The starting design was an antibody Fv of 223 residues, modelled against the strands and loops of a translation elongation factor EFTu/EF1A C-terminal domain-containing protein from Eikenella. All structures and binding effects described here are computed estimates that experiments would have to confirm.

Target sequence, possibly a single domain of the protein: MFAATVVFFRNRSEDFPVEAFPQRIRSRTHFPAEGYRPHFAPKGSREMLGIVFATFEHTRFDEPLQAGLDYLYPDRVDYSALRPGTEFWIMEGGTAVGEGVIIANGHPSAKQAT

Starting design: VH: QVQLQESGPGLVKPSETLSLTCTVSGFSVTNYNWHWVRQAPGKGLEWLGVIDKNEDTYYNTPFTSRLTISVDTSKNQFSLKLSSVTAADTAVYYCARDHLAPFDHWGQGTLVTVSS VL: EIVLTQSPDFQSVTPKEKVTITCRASQSILSDLHWYQQKPDQSPKLLIKHASLLESGIPSRFSGSGSGTDFTLTINSLEAEDAATYYCQQNTDGRSTFGQGTKLEIK

Numbering runs sequentially along each chain. Antibody residues carry the prefix VH or VL, and residues without one belong to the target.

In CDR-H3, VH L100 lay against V7, E99, G100 and V101, flanked by VH H99 on E87 and VH A101 on P64. CDR-H2 faced the target loops carrying R10, N11, D62 and E63. From the other chain, CDR-L1 met Q66, VL H50 covered T5, V101 and I103, and VL D93 formed a salt bridge with R60. Each mutant was made from, and compared with, the best design so far, called the template.

## Mutant 1: VL L53Y

With VL L53Y, the modelled interface deteriorated sharply. The CDR-L2 leucine had rested on P84 and G85, whereas the tyrosine mutant could not be placed reliably on the target. Proline and glycine offer a shallow surface that may suit a compact side chain better than a long aromatic one. The leucine stayed.

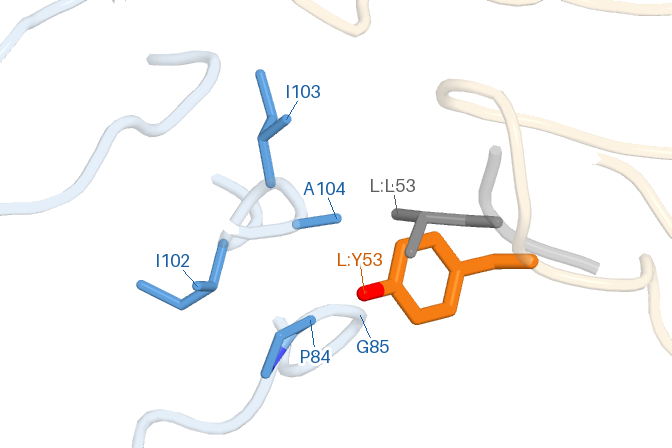
VL L53Y near P84, G85 and I103, with the old side chain in gray, the new one in orange and target residues in blue. Here and below, any dashes link polar atoms that lie close in one sampled model; a bond that most other predictions lack is treated as absent in the text.

## Mutant 2: VH T30E

VH T30E, in CDR-H1, was predicted to be tolerated. Neither threonine nor glutamate kept up any contact with the target, so the added negative charge probably had little to attract or repel. The template remained as it was.

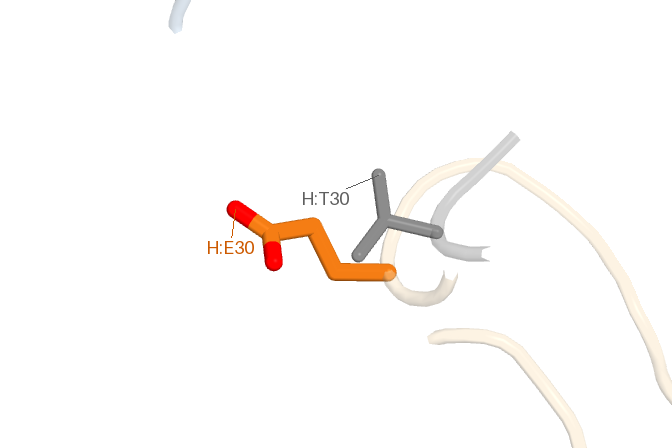
VH T30E, with no target residue near enough to be drawn.

## Mutant 3: VL L30K

The CDR-L1 mutation VL L30K left the modelled interface about level. Lysine lay against Q66, as leucine had, and also reached E57. Meanwhile, VH K53 lost its salt bridge to E99, and VL I29 its backbone hydrogen bond to Q66. The gain and losses may have cancelled, and the mutation was not kept.

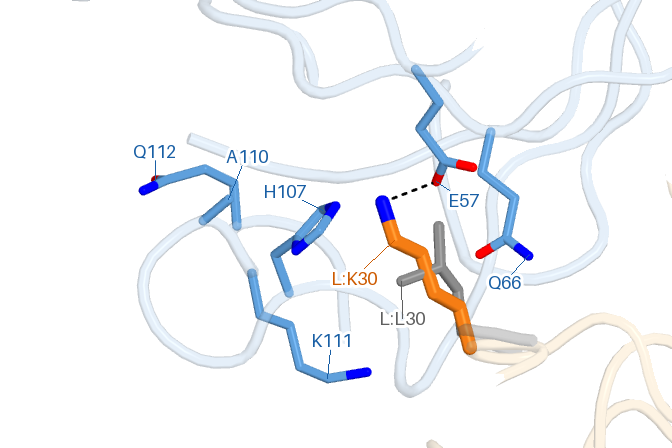
VL L30K among target residues including E57, Q66 and H107.

## Mutant 4: VL H50Y

The prediction for VL H50Y was severely damaging. Histidine had fitted against T5, V101 and I103, but tyrosine left the complex without a dependable arrangement. Although both are aromatic, tyrosine is longer and lacks the ring nitrogens, so either its size or its hydrogen-bonding pattern may have been unsuitable. Histidine was retained.

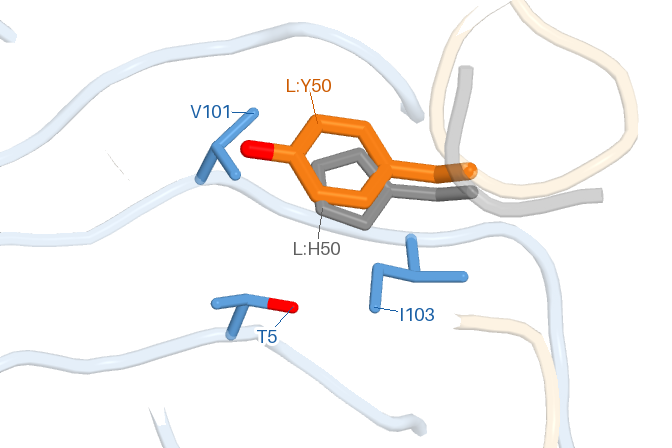
VL H50Y beside target residues T5, V101 and I103.

## Mutant 5: VH A101I

VH A101I made the modelled interface much worse. Alanine's methyl group had touched P64, and with isoleucine no convincing binding mode emerged. A plausible reading is that CDR-H3 passed too close to the proline to admit a bulky, branched side chain. The starting design remained the template.

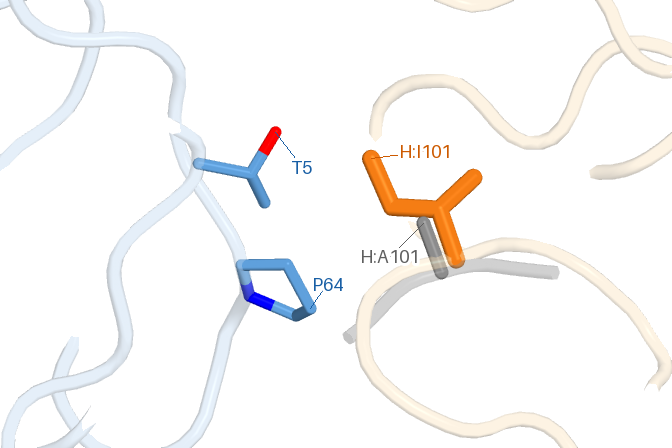
VH A101I with target residues T5 and P64.

## Mutant 6: VL S31Y

With VL S31Y, the modelled interface improved. Serine had contributed only a backbone hydrogen bond to Q66. Tyrosine preserved that bond, laid its side chain against A3 and I103, and hydrogen-bonded to N105. The ring probably helped by covering nonpolar surface that serine was too short to reach. This mutant became the template.

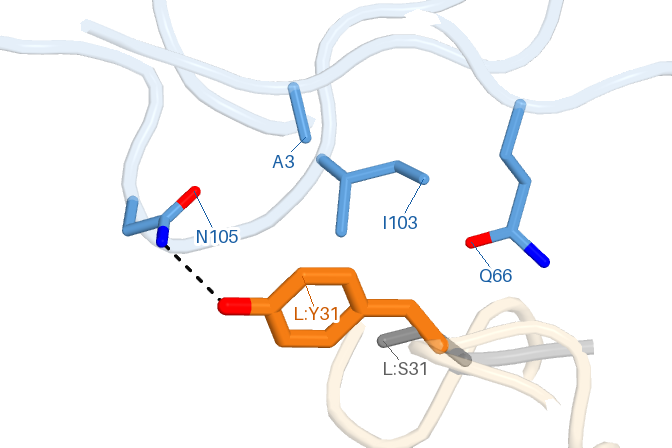
VL S31Y alongside target residues A3, Q66, I103 and N105.

## Mutant 7: VL D93Y

In CDR-L3, VL D93Y was predicted to be neutral. Aspartate had touched H58 and held R60 through both a salt bridge and a backbone hydrogen bond. Tyrosine traded these for a hydrogen bond to E57, and VH D52 no longer sat close to the similarly charged E63. The new bond and reduced repulsion may have offset the losses. The template kept its aspartate.

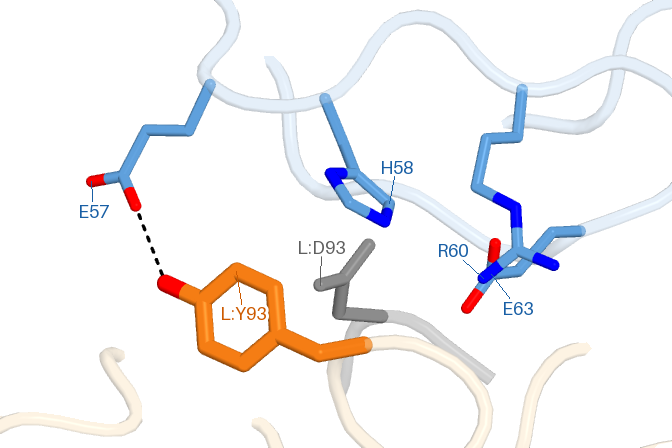
VL D93Y near target residues E57, H58, R60 and E63.

## Mutant 8: VH K53R

VH K53R was predicted to be advantageous. In the template, this CDR-H2 lysine leaned on D62, near the positive R12, without forming a salt bridge. Arginine had the same neighbours but made salt bridges to both D62 and E99, plausibly because its broad guanidinium group can engage carboxylates in different directions.

VH N31 also gained a hydrogen bond to R12. Together these gains apparently outweighed a new close approach between the negative charges of VH D52 and target D62. The mutation was carried forward alongside VL S31Y.

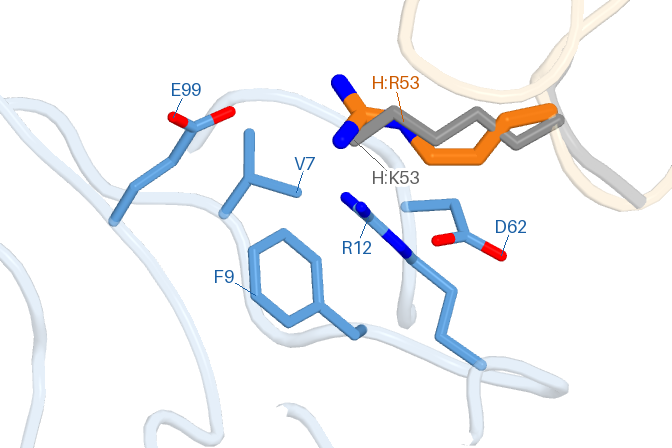
VH K53R with target residues V7, F9, R12, D62 and E99.

## Mutant 9: VH L100S

A steep deterioration of the modelled interface followed VH L100S. Leucine had spanned the strand residues V7, E99, G100 and V101, while the serine mutant had no position on the target that could be trusted. Small, polar serine presumably could not replace the hydrophobic cover that leucine gave this patch. The mutation was dropped.

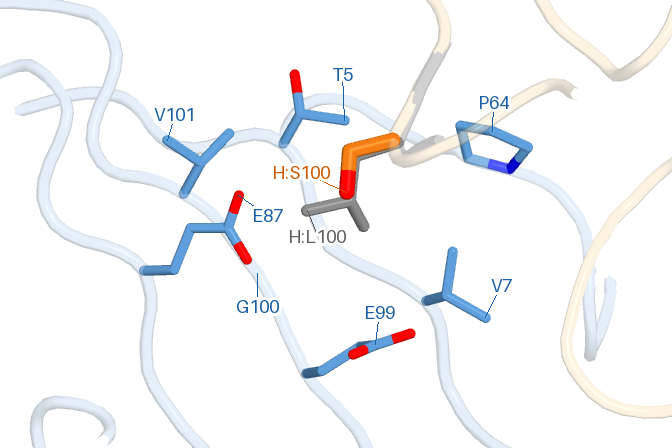
VH L100S laid onto the template's pose, near target residues including V7, E99, G100 and V101.

## Mutant 10: VL D32Y

VL D32Y was predicted to be damaging. Aspartate had only grazed Q66, whereas tyrosine pressed against E57, P64, L65 and Q66, hydrogen-bonding to the first and to the backbone of the others. The antibody also shifted. It picked up contacts elsewhere, including VL L53 with I103, but lost the hydrogen bonds from VH N31 to R12 and from VH N33 to the D62 backbone. Making room for the ring may have cost more than its contacts returned, and aspartate stayed.

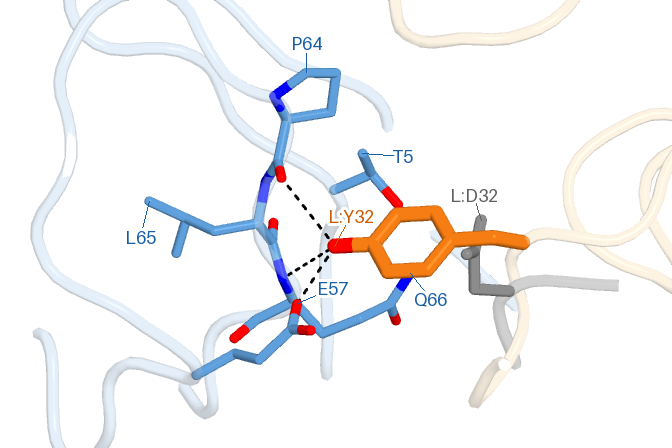
VL D32Y beside target residues T5, E57, P64, L65 and Q66.

## Mutant 11: VL I29P

The modelled interface deteriorated with VL I29P. The backbone hydrogen bond to Q66 survived, but nearby VL Y31 left A3 and A104 and touched G106 instead. Proline restricts the backbone, so it may have reshaped CDR-L1 enough to unseat the tyrosine. Isoleucine was kept.

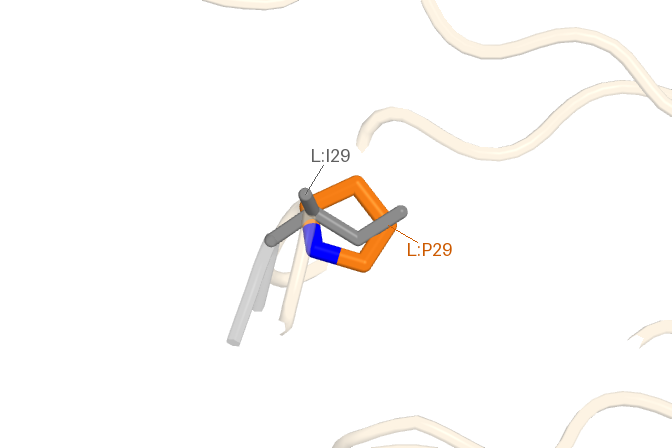
VL I29P, with no target residue within drawing range.

## Mutant 12: VH N54S

VH N54S improved the modelled interface. In CDR-H2, asparagine had rested against R10 and hydrogen-bonded to N11. Serine gave up R10, kept the N11 bond, and added hydrogen bonds to D62 from both its side chain and its backbone. The shorter polar residue probably let the loop settle more closely against D62. It joined VL S31Y and VH K53R in the template.

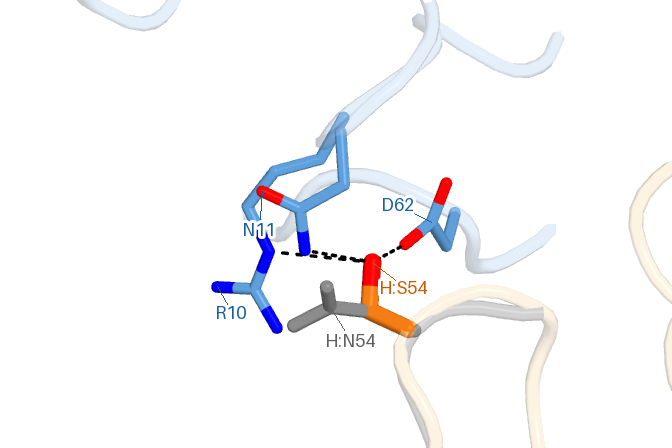
VH N54S with target residues R10, N11 and D62.

## Mutant 13: VH L100E

VH L100E was predicted to be highly damaging. Where leucine had covered V7 and the strand from E99 to V101, glutamate left the antibody's placement uncertain. Staying in the same spot would have meant partly burying a negative charge beside the acidic E99, a likely penalty on top of the lost hydrophobic contact. The template was unchanged.

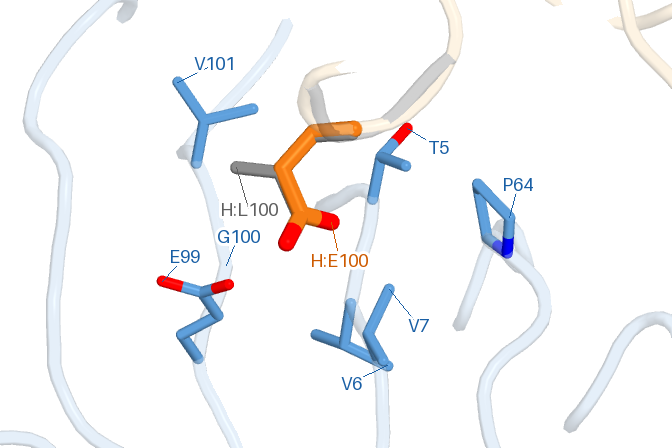
VH L100E superimposed on the template's pose, with target residues including V7, E99, G100 and V101.

## Mutant 14: VH L100V

On introducing VH L100V, the modelled interface deteriorated greatly. Valine touched T5 and E99 but missed V7, G100 and V101, which leucine had reached. VH H99 also stopped packing against E87, although VH Y58 gained contact with E63. Valine is hydrophobic, but shorter and branched closer to the backbone. Taken with serine and glutamate, it suggested that this patch needed leucine's reach and shape as well as its nonpolar character. Leucine stayed.

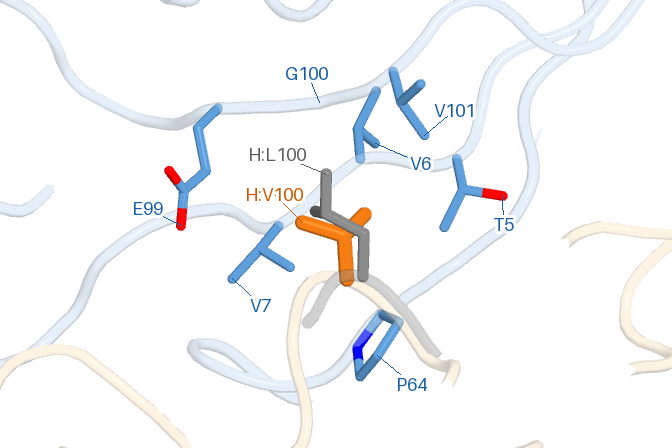
VH L100V among target residues including T5, V7, E99, G100 and V101.

## Mutant 15: VL G94H

VL G94H made no appreciable difference to the predicted binding. Glycine had scarcely met R60 and E63, while histidine nestled against both and hydrogen-bonded to them. Next door, the backbone hydrogen bond of VL D93 switched from R60 to E63, and its negative charge came close to that glutamate. This rearrangement may have absorbed any benefit, and the mutation was not adopted.

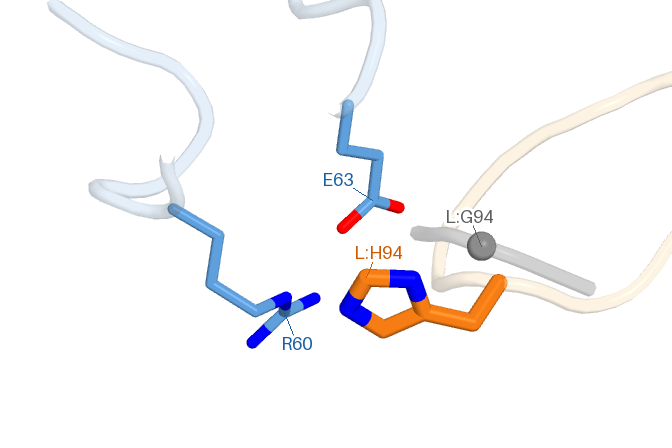
VL G94H next to target residues R60 and E63.

## Mutant 16: VL L30K

Tried on the updated template, VL L30K was again predicted to be tolerated. Lysine simply took over leucine's contact with Q66, this time without reaching E57. Its hydrocarbon stem could probably stand in for leucine in both backgrounds. With no clear gain, leucine remained.

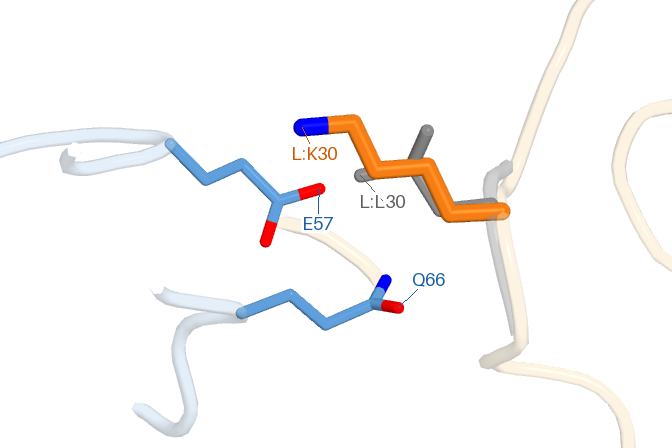
VL L30K with target residues E57 and Q66.

## The final design

The best design was VL S31Y + VH K53R + VH N54S. Its interface was modelled with confidence and predicted to be far better than that of the start. Some details varied between models: in the final one, VL Y31 lay against A3, I103 and A104 without the N105 hydrogen bond, and VH R53 touched D62 but formed a salt bridge only with E99.

Final sequences: VH: QVQLQESGPGLVKPSETLSLTCTVSGFSVTNYNWHWVRQAPGKGLEWLGVIDRSEDTYYNTPFTSRLTISVDTSKNQFSLKLSSVTAADTAVYYCARDHLAPFDHWGQGTLVTVSS VL: EIVLTQSPDFQSVTPKEKVTITCRASQSILYDLHWYQQKPDQSPKLLIKHASLLESGIPSRFSGSGSGTDFTLTINSLEAEDAATYYCQQNTDGRSTFGQGTKLEIK

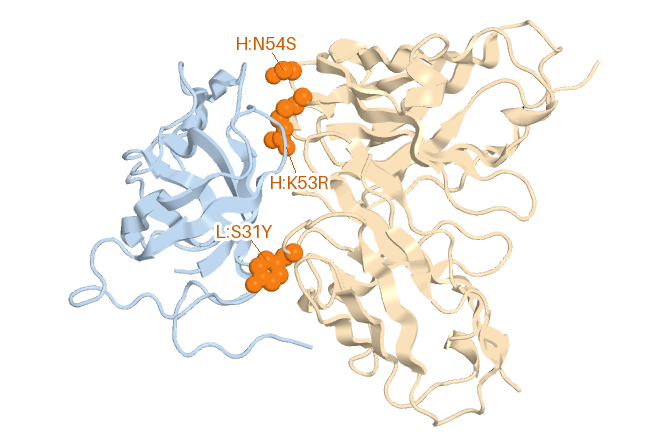
The whole final complex, with the target in pale blue, the antibody in pale orange and side chains that differ from the start as orange spheres.

## What this target wants from a binder

The predictions favor a close fit over the target surface around T5, V7 and E99 to I103. That means leucine at VH 100, small alanine at VH 101 against P64, histidine at VL 50, and leucine at VL 53 against P84 and G85. Beside these, an aromatic ring at VL 31 can cover A3 and I103 while the CDR-L1 backbone holds Q66.

On the polar side, they favor arginine at VH 53 to reach D62 and E99, and a short hydrogen-bonding side chain at VH 54 for N11 and D62, supported by the bonds from VH N33 to D62 and VH H99 to E87. VH 30, VL 30, VL 93 and VL 94 accepted the mutations tried without clear benefit.

The predictions argue against shortening or charging VH 100, adding bulk at VH 101, VL 32, VL 50 or VL 53, and placing proline at VL 29. Extra contacts at one position did not guarantee a better modelled interface, so each is best weighed against what it displaces elsewhere.